# Design review: a minibinder for a DUF1778 domain-containing protein

The chemical problem at this site is how to cover exposed leucine, isoleucine, valine and phenylalanine side chains while accommodating the polar and charged groups among them. The target is a bacterial DUF1778 domain-containing protein, possibly a single domain of it, and the site is mostly helical, with some strand residues.

Target sequence: MDNKTKIIAAYGVKEGKGKALVFEADLANKEDADFATDLEAVSATKPQNLQEFITRLVEVQKMPKQ

Starting binder, 81 residues: SVLPMRVIVRRGRRRVTVEASIRPPDENGEEREEPIVTQTFRNDENVDREVEELIEYLVRILRRLYGRPVEVTVEVAPGDN

Predicted starting complex, target first:
């Protein structure tokens, strides 16, 4: 049984085209689940390129998590 | 294989700027460097720690996103004010 879920980190999406990285997350693992949430949240802001994606990801990480 | 990351630390009198870029896997053999971060810090007693923390964090997230070890090269350069 495969416990991994593919999480899409997308950037530069325009007219149905864009770039994506795939993170294989074990969603039962809190670190993986938190990272997957951050990846999805940043992707939803529609970053135009890798720099915007990573910059926003760094900014999200600064918040402590419980 | 590794993911090369180049970091330029520009040290000015008031500010320190970190510019990071990577060479992601190249499907067509073209030489390409992708910027990923430009971040500016005050040049105070904490700046070296803050720069190291940023680099360590970048290594961790890039390893998870690209599935390979990150090879870091750090270069120090003069900065603006």
């Amino acid at each position: 049984m495969d416990n991994k879920t593919k999480i899409i980190a997308a950037y530069g999406v325009k007219e149905g085209k864009g770039k994506a990285l795939v993170f294989e997350a074990d969603l039962a693992n809190k670190e993986d689940a938190d990272f997957a949430t951050d990846l999805e949240a940043v992707s939803a802001t529609k970053p135009q390129n890798l720099q915007e994606f990573i910059t926003r990801l760094v900014e999200v990480q600064k918040m402590p998590k419980q | 294989s590794v993911l090369p990351m180049r970091v330029i630390v520009r040290r000015g009198r008031r500010r320190v700027t970190v510019e990071a870029s990577i060479r992601p896997p190249d499907e067509n053999g073209e030489e390409r460097e992708e910027p990923i971060v430009t971040q500016t810090f005050r040049n105070d007693e904490n700046v070296d720690r803050e720069v190291e923390e940023l680099i360590e964090y970048l290594v961790r997230i890039l390893r998870r996103l690209y599935g390979r070890p990150v090879e870091v090269t750090v270069e120090v350069a003069p900065g603006d004010n």

The starting binder met the site mainly through its first helix and third strand. All structures and outcomes here were computed, by predicting each complex and evaluating its interface, and none was measured. Each step applied one edit to the incumbent, the best design up to that point.

## A binder loop and the third strand

The first edit, Arg32Glu, reversed the charge of a binder loop residue that had no stable contact with the target. The ranking hardly moved, and the incumbent stayed. Glutamate found no partner either, so charge here probably mattered little.

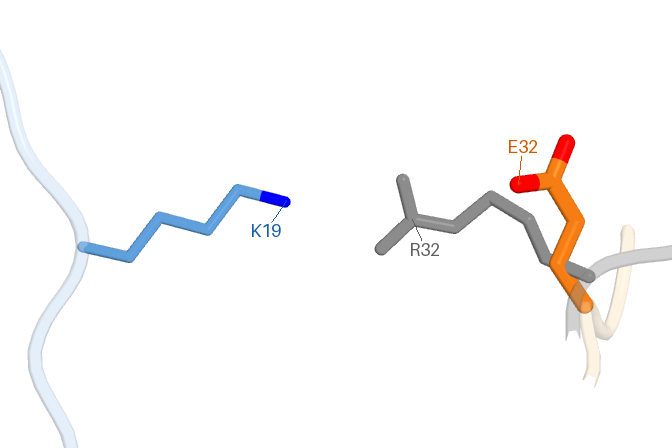
Arg32Glu near target Lys19, with the old side chain in gray, the new one in orange and target residues in blue. These views use one predicted model apiece and draw its polar contacts as dashes; some don't hold up in repeat predictions, and the text doesn't count them.

Ile36His altered a third-strand residue that lay against target Leu50 and Ile54 and made a backbone hydrogen bond to target Thr55. It ranked worse and was dropped. Histidine gave up that packing, and its backbone bonded to target Gln51 instead, while neighbouring contacts rearranged. A polar ring was likely a poor cover for these aliphatic side chains.

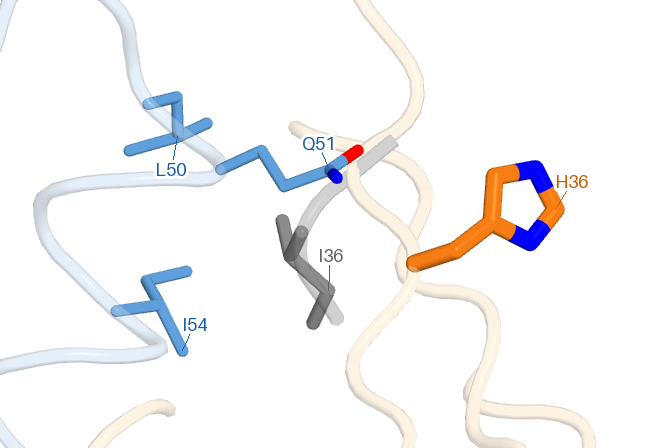
Ile36His with target Leu50, Gln51 and Ile54.

## Where the helix and strand meet the target

Leu65Met replaced a leucine of the binder's helix that nestled among target Leu21, Phe35 and Leu39. The variant came out behind in the prediction. Methionine kept the first two partners but traded Leu39 for target Phe53 and Ile54, and the backbone bond from binder Ile36 disappeared. The longer, unbranched chain may have fitted this hydrophobic cluster less closely.

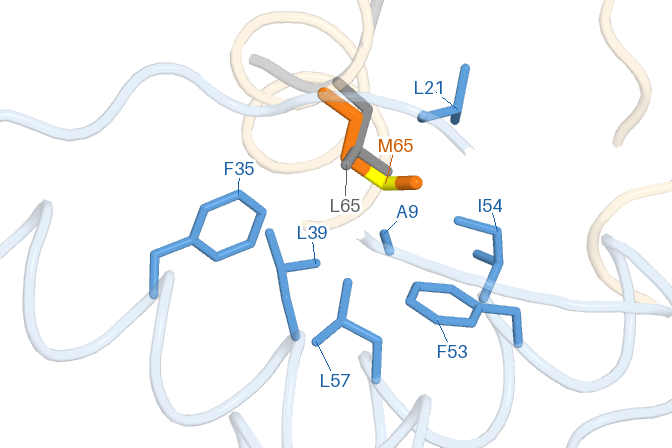
Leu65Met among target Leu21, Phe35, Leu39, Phe53 and Ile54.

On the third strand, Val37Leu lengthened a side chain that only grazed target Gln51, Ile54, Thr55 and Val58. This scored above the incumbent and took its place. Leucine settled against Thr55, although the backbone bond from binder Ile36 to that residue was lost. The added reach plausibly turned a glancing approach into useful packing.

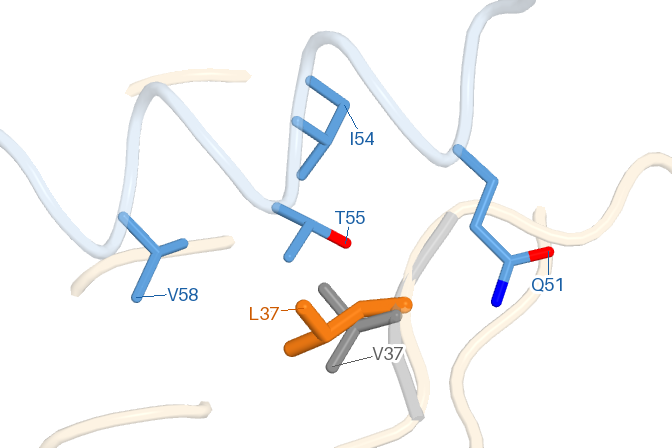
Val37Leu facing target Gln51, Ile54, Thr55 and Val58.

The next step, Leu65Phe, put an aromatic ring in place of the leucine touching target Leu21, Phe35 and Leu39. It ranked far worse. Phenylalanine retained those partners and added target Phe53 and Leu57, so the loss came despite wider contact. Taken with methionine, this suggested a space suited to leucine's size and shape.

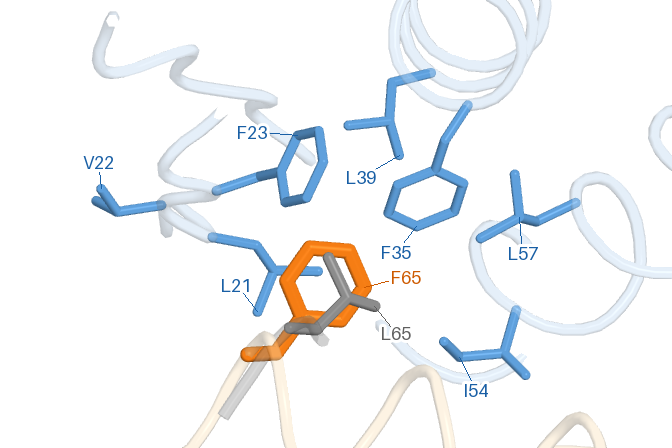
Leu65Phe surrounded by target Leu21, Phe23, Phe35, Leu39 and Leu57.

## Another loop and the Leu50–Ile54 patch

Glu45Pro changed a binder loop residue with no lasting target contact. The prediction was about level, and the edit was not kept. Proline also stayed clear of the target, and any stiffening of the loop brought no evident benefit.

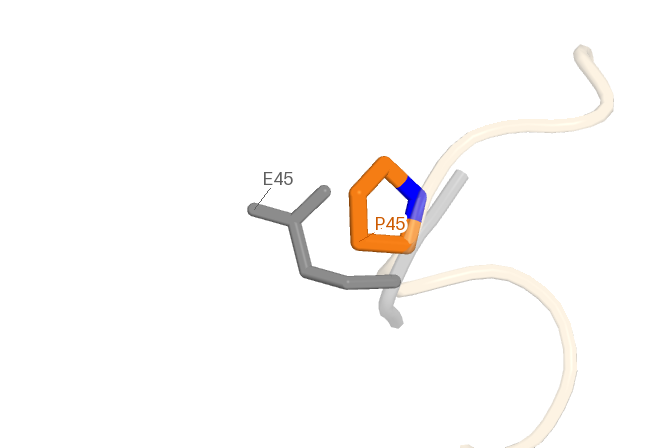
Glu45Pro, with no target residue close enough to be drawn.

Ile36Phe enlarged the strand residue resting on target Leu50 and Ile54. The result was a large predicted loss. The ring touched the same residues, but binder Leu54 came away from target Val58. Since histidine had also fallen behind, a ring here may have been too bulky to let the rest of the binder seat properly.

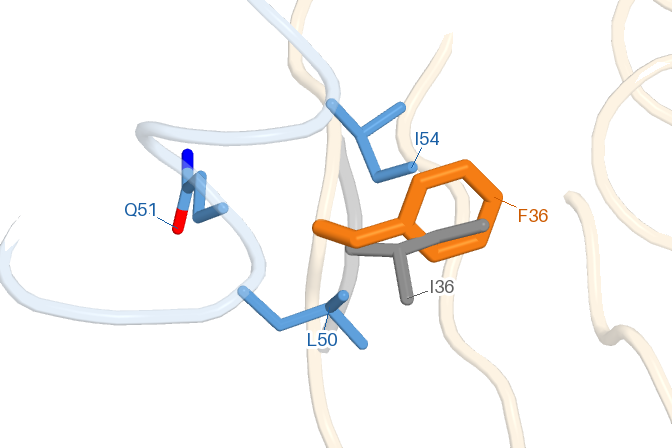
Ile36Phe beside target Leu50, Gln51 and Ile54.

## The target helix at Val58 and Gln61

Tyr57Arg exchanged a tyrosine on the binder's helix that packed against target Val58 and Gln61 and hydrogen-bonded to the latter. It was predicted to boost binding, and it became the incumbent. Arginine preserved all those interactions. Binder Leu37 shifted from target Thr55 to Val58, and binder Ile61 left target Ile54 and picked up Gln61. A flexible chain with a hydrogen-bonding tip perhaps let its neighbours settle more favorably, though the contacts alone did not establish why.

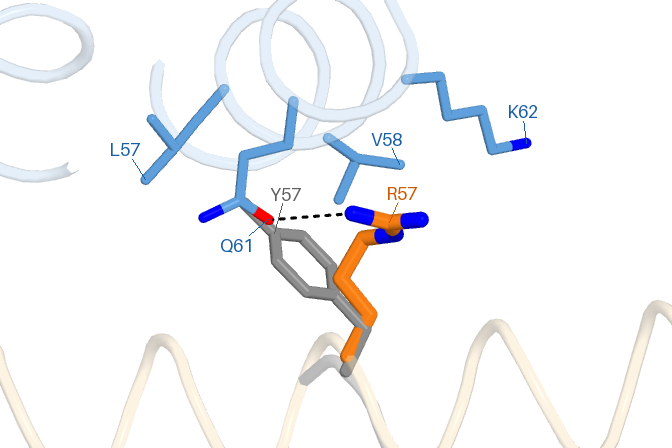
Tyr57Arg with target Leu57, Val58, Gln61 and Lys62.

Arg57Trp then substituted a broad indole for that arginine, which lay on target Val58 and bonded to Gln61. It scored far below the incumbent. Tryptophan touched target Gln61 and Lys62 but lost both Val58 and the hydrogen bond, and binder Leu65 parted from target Phe35. The rigid ring system apparently could not combine packing and bonding as arginine and tyrosine had.

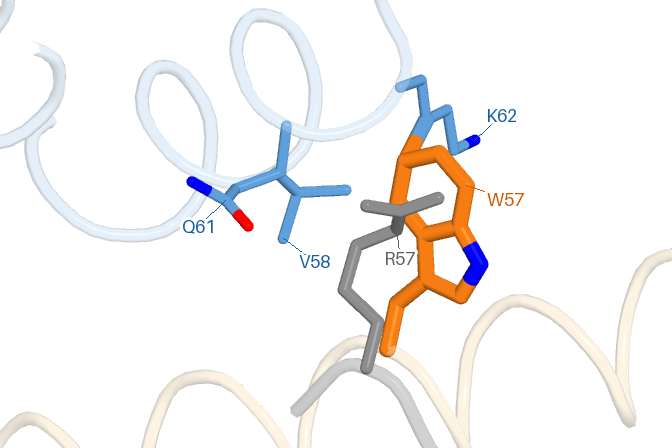
Arg57Trp next to target Val58, Gln61 and Lys62.

## The strands facing target Leu50

Ile22Ser shortened a second-strand residue that by then only brushed target Leu50. The two designs ranked about equally, so isoleucine remained. Serine made no consistent contact, which implied that this peripheral touch had contributed little.

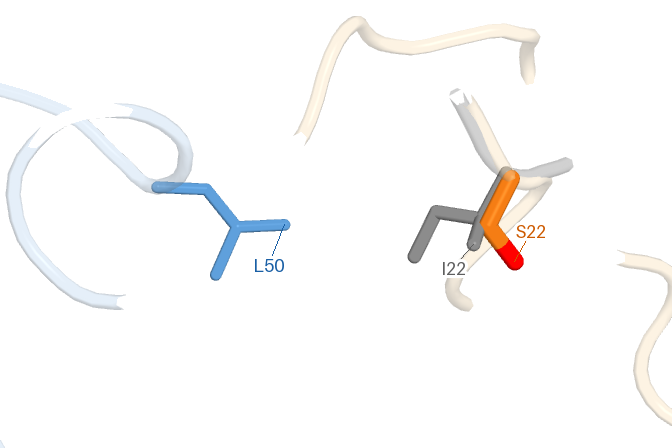
Ile22Ser near target Leu50.

Ile36Val trimmed one carbon from the side chain covering target Leu50 and Ile54. It brought no clear predicted gain or loss and was not adopted. Valine held both contacts, while binder Leu37 moved from target Val58 back to Thr55. Unlike the rings, a compact branched chain seemed sufficient for this patch.

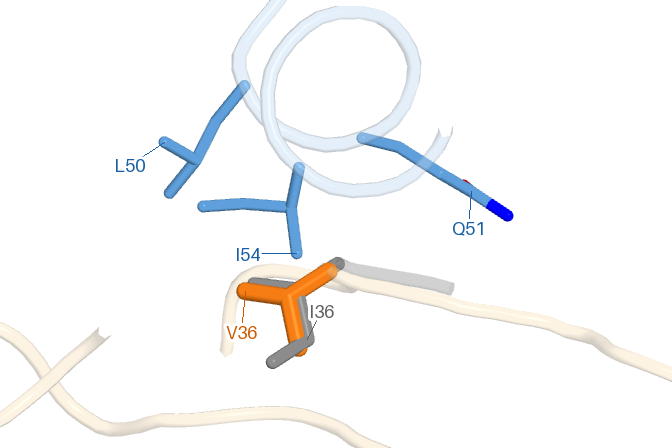
Ile36Val against target Leu50, Gln51 and Ile54.

## Along the binder's helix

Arg57Ile placed a short hydrophobe where arginine had packed on target Val58 and Gln61 and bonded to Gln61. The edit was predicted to diminish binding. Isoleucine contacted Val58 and target Lys62 but left Gln61 altogether, and binder Ile61 gained contact with Val58. As with tryptophan, the missing hydrogen bond was a likely cost.

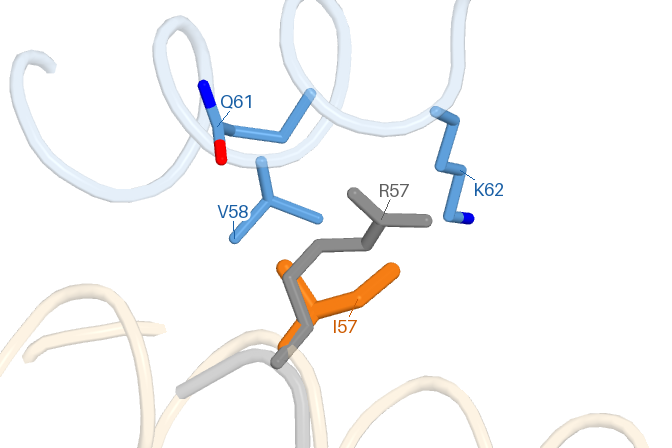
Arg57Ile alongside target Val58, Gln61 and Lys62.

Ile61Leu moved the branch point of a binder side chain that touched target Leu57 and Gln61. The incumbent came out ahead. Leucine kept Leu57 and reached target Phe35 and Ile54 instead of Gln61. Binder Arg57 lost its hydrogen bond and lay near the like-charged target Lys62, while binder Arg64 lost its salt bridge to target Glu31. A small change of shape appeared to have unsettled the helix on either side.

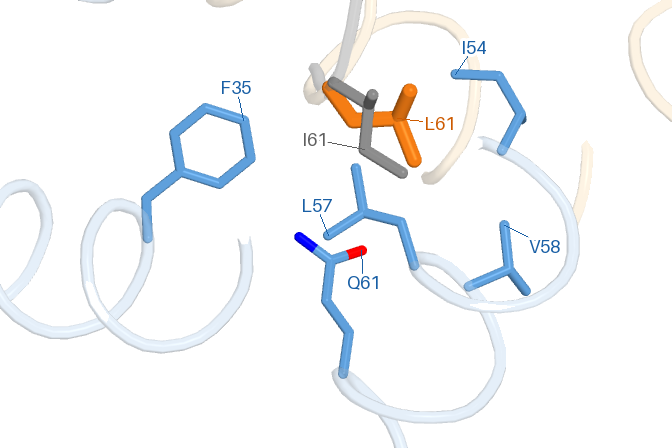
Ile61Leu amid target Phe35, Ile54, Leu57, Val58 and Gln61.

Arg64Glu reversed the charge of a residue that lay across target Phe23 and Phe35 and paired with target Glu31. The ranking was essentially unchanged, and arginine stayed. Glutamate lost the salt bridge but still packed against both rings, suggesting that the side chain's hydrocarbon stem mattered more than its charge.

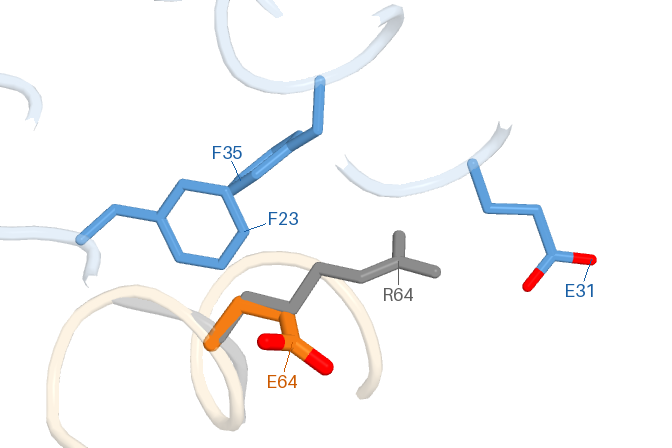
Arg64Glu with target Phe23, Glu31 and Phe35.

## The third strand and the Val58 region

Thr38Trp greatly enlarged a strand residue that made only marginal contact with target Gln51. It scored about even with the incumbent and was set aside. Tryptophan likewise just skimmed Gln51, and binder Leu37 slid from target Val58 to Thr55. The extra bulk apparently found little to cover.

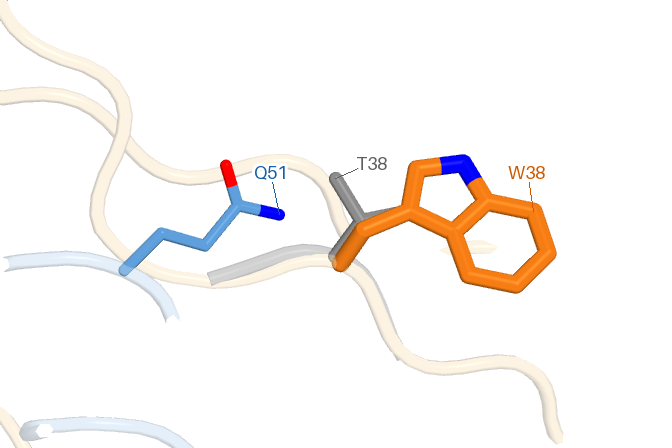
Thr38Trp near target Gln51.

Gln39Lys added a positive charge to the strand, where glutamine had lightly touched target Val58 and Lys62. A predicted loss followed. The new lysine sat close to Lys62, and binder Arg57 lost both its packing and its hydrogen bond with target Gln61. Repulsion between the lysines was a plausible cause.

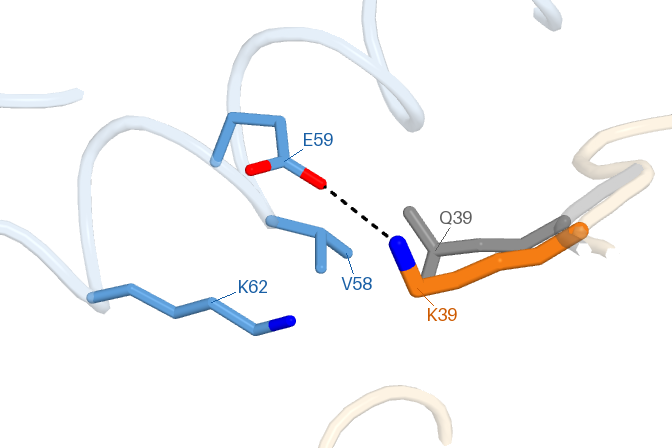
Gln39Lys close to target Val58, Glu59 and Lys62.

Leu58Phe enlarged a residue of the binder's helix that scarcely reached target Ile54 and Val58. This variant fell far behind in the prediction. Phenylalanine did pack on both, and the backbone bond from binder Ile36 to target Thr55 returned. However, binder Leu37 left Val58, and binder Arg57 lost Gln61 and lay near target Lys62. The ring probably gained its contacts by displacing more valuable ones.

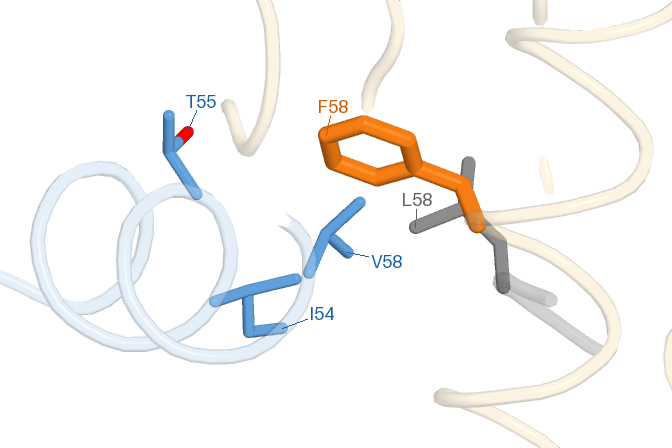
Leu58Phe facing target Ile54, Thr55 and Val58.

## What the target asks of a binder

The best design overall carried Val37Leu and Tyr57Arg. It ranked far better than the start, and its interface was predicted with confidence.

Final binder: SVLPMRVIVRRGRRRVTVEASIRPPDENGEEREEPILTQTFRNDENVDREVEELIERLVRILRRLYGRPVEVTVEVAPGDN

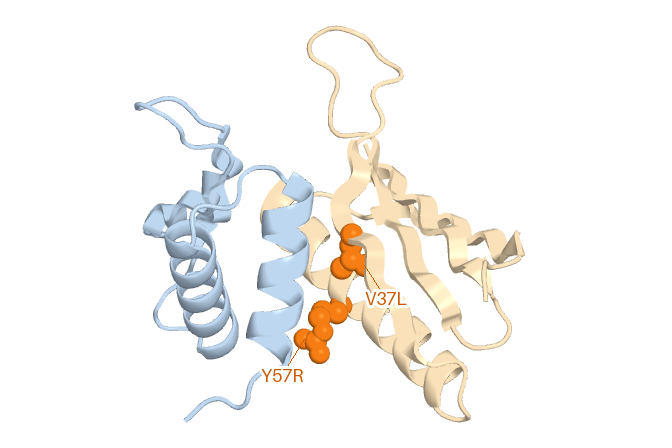
The final complex, with the target in pale blue, the binder in pale orange and side chains that differ from the start as orange spheres.

The predictions favor aliphatic side chains of closely matched size at the centre of the interface. On the binder's strand, that means isoleucine or valine at 36 for target Leu50 and Ile54, and leucine at 37 for target Thr55 or Val58. On its helix, they favor isoleucine at 61 against target Leu57 and Gln61, leucine retained at 58, and leucine at 65 among target Leu21, Phe35 and Leu39.

Binder position 57 is best served, in these models, by a side chain that both covers target Val58 and hydrogen-bonds to Gln61, with arginine ahead of tyrosine. Position 64 packed on target Phe23 and Phe35 with either charge, and the edits at 22, 32, 38 and 45 made little difference. Binder Glu34, Leu54 and Tyr66 touched target Leu50, Val58 and Leu21 respectively but were never varied.

The predictions argue against rings at binder positions 36, 58 and 65, methionine at 65, leucine at 61, tryptophan or isoleucine at 57, and lysine at 39 beside target Lys62. Extra contacts were no guarantee of a predicted gain, especially when they came at the expense of the hydrogen bond to target Gln61.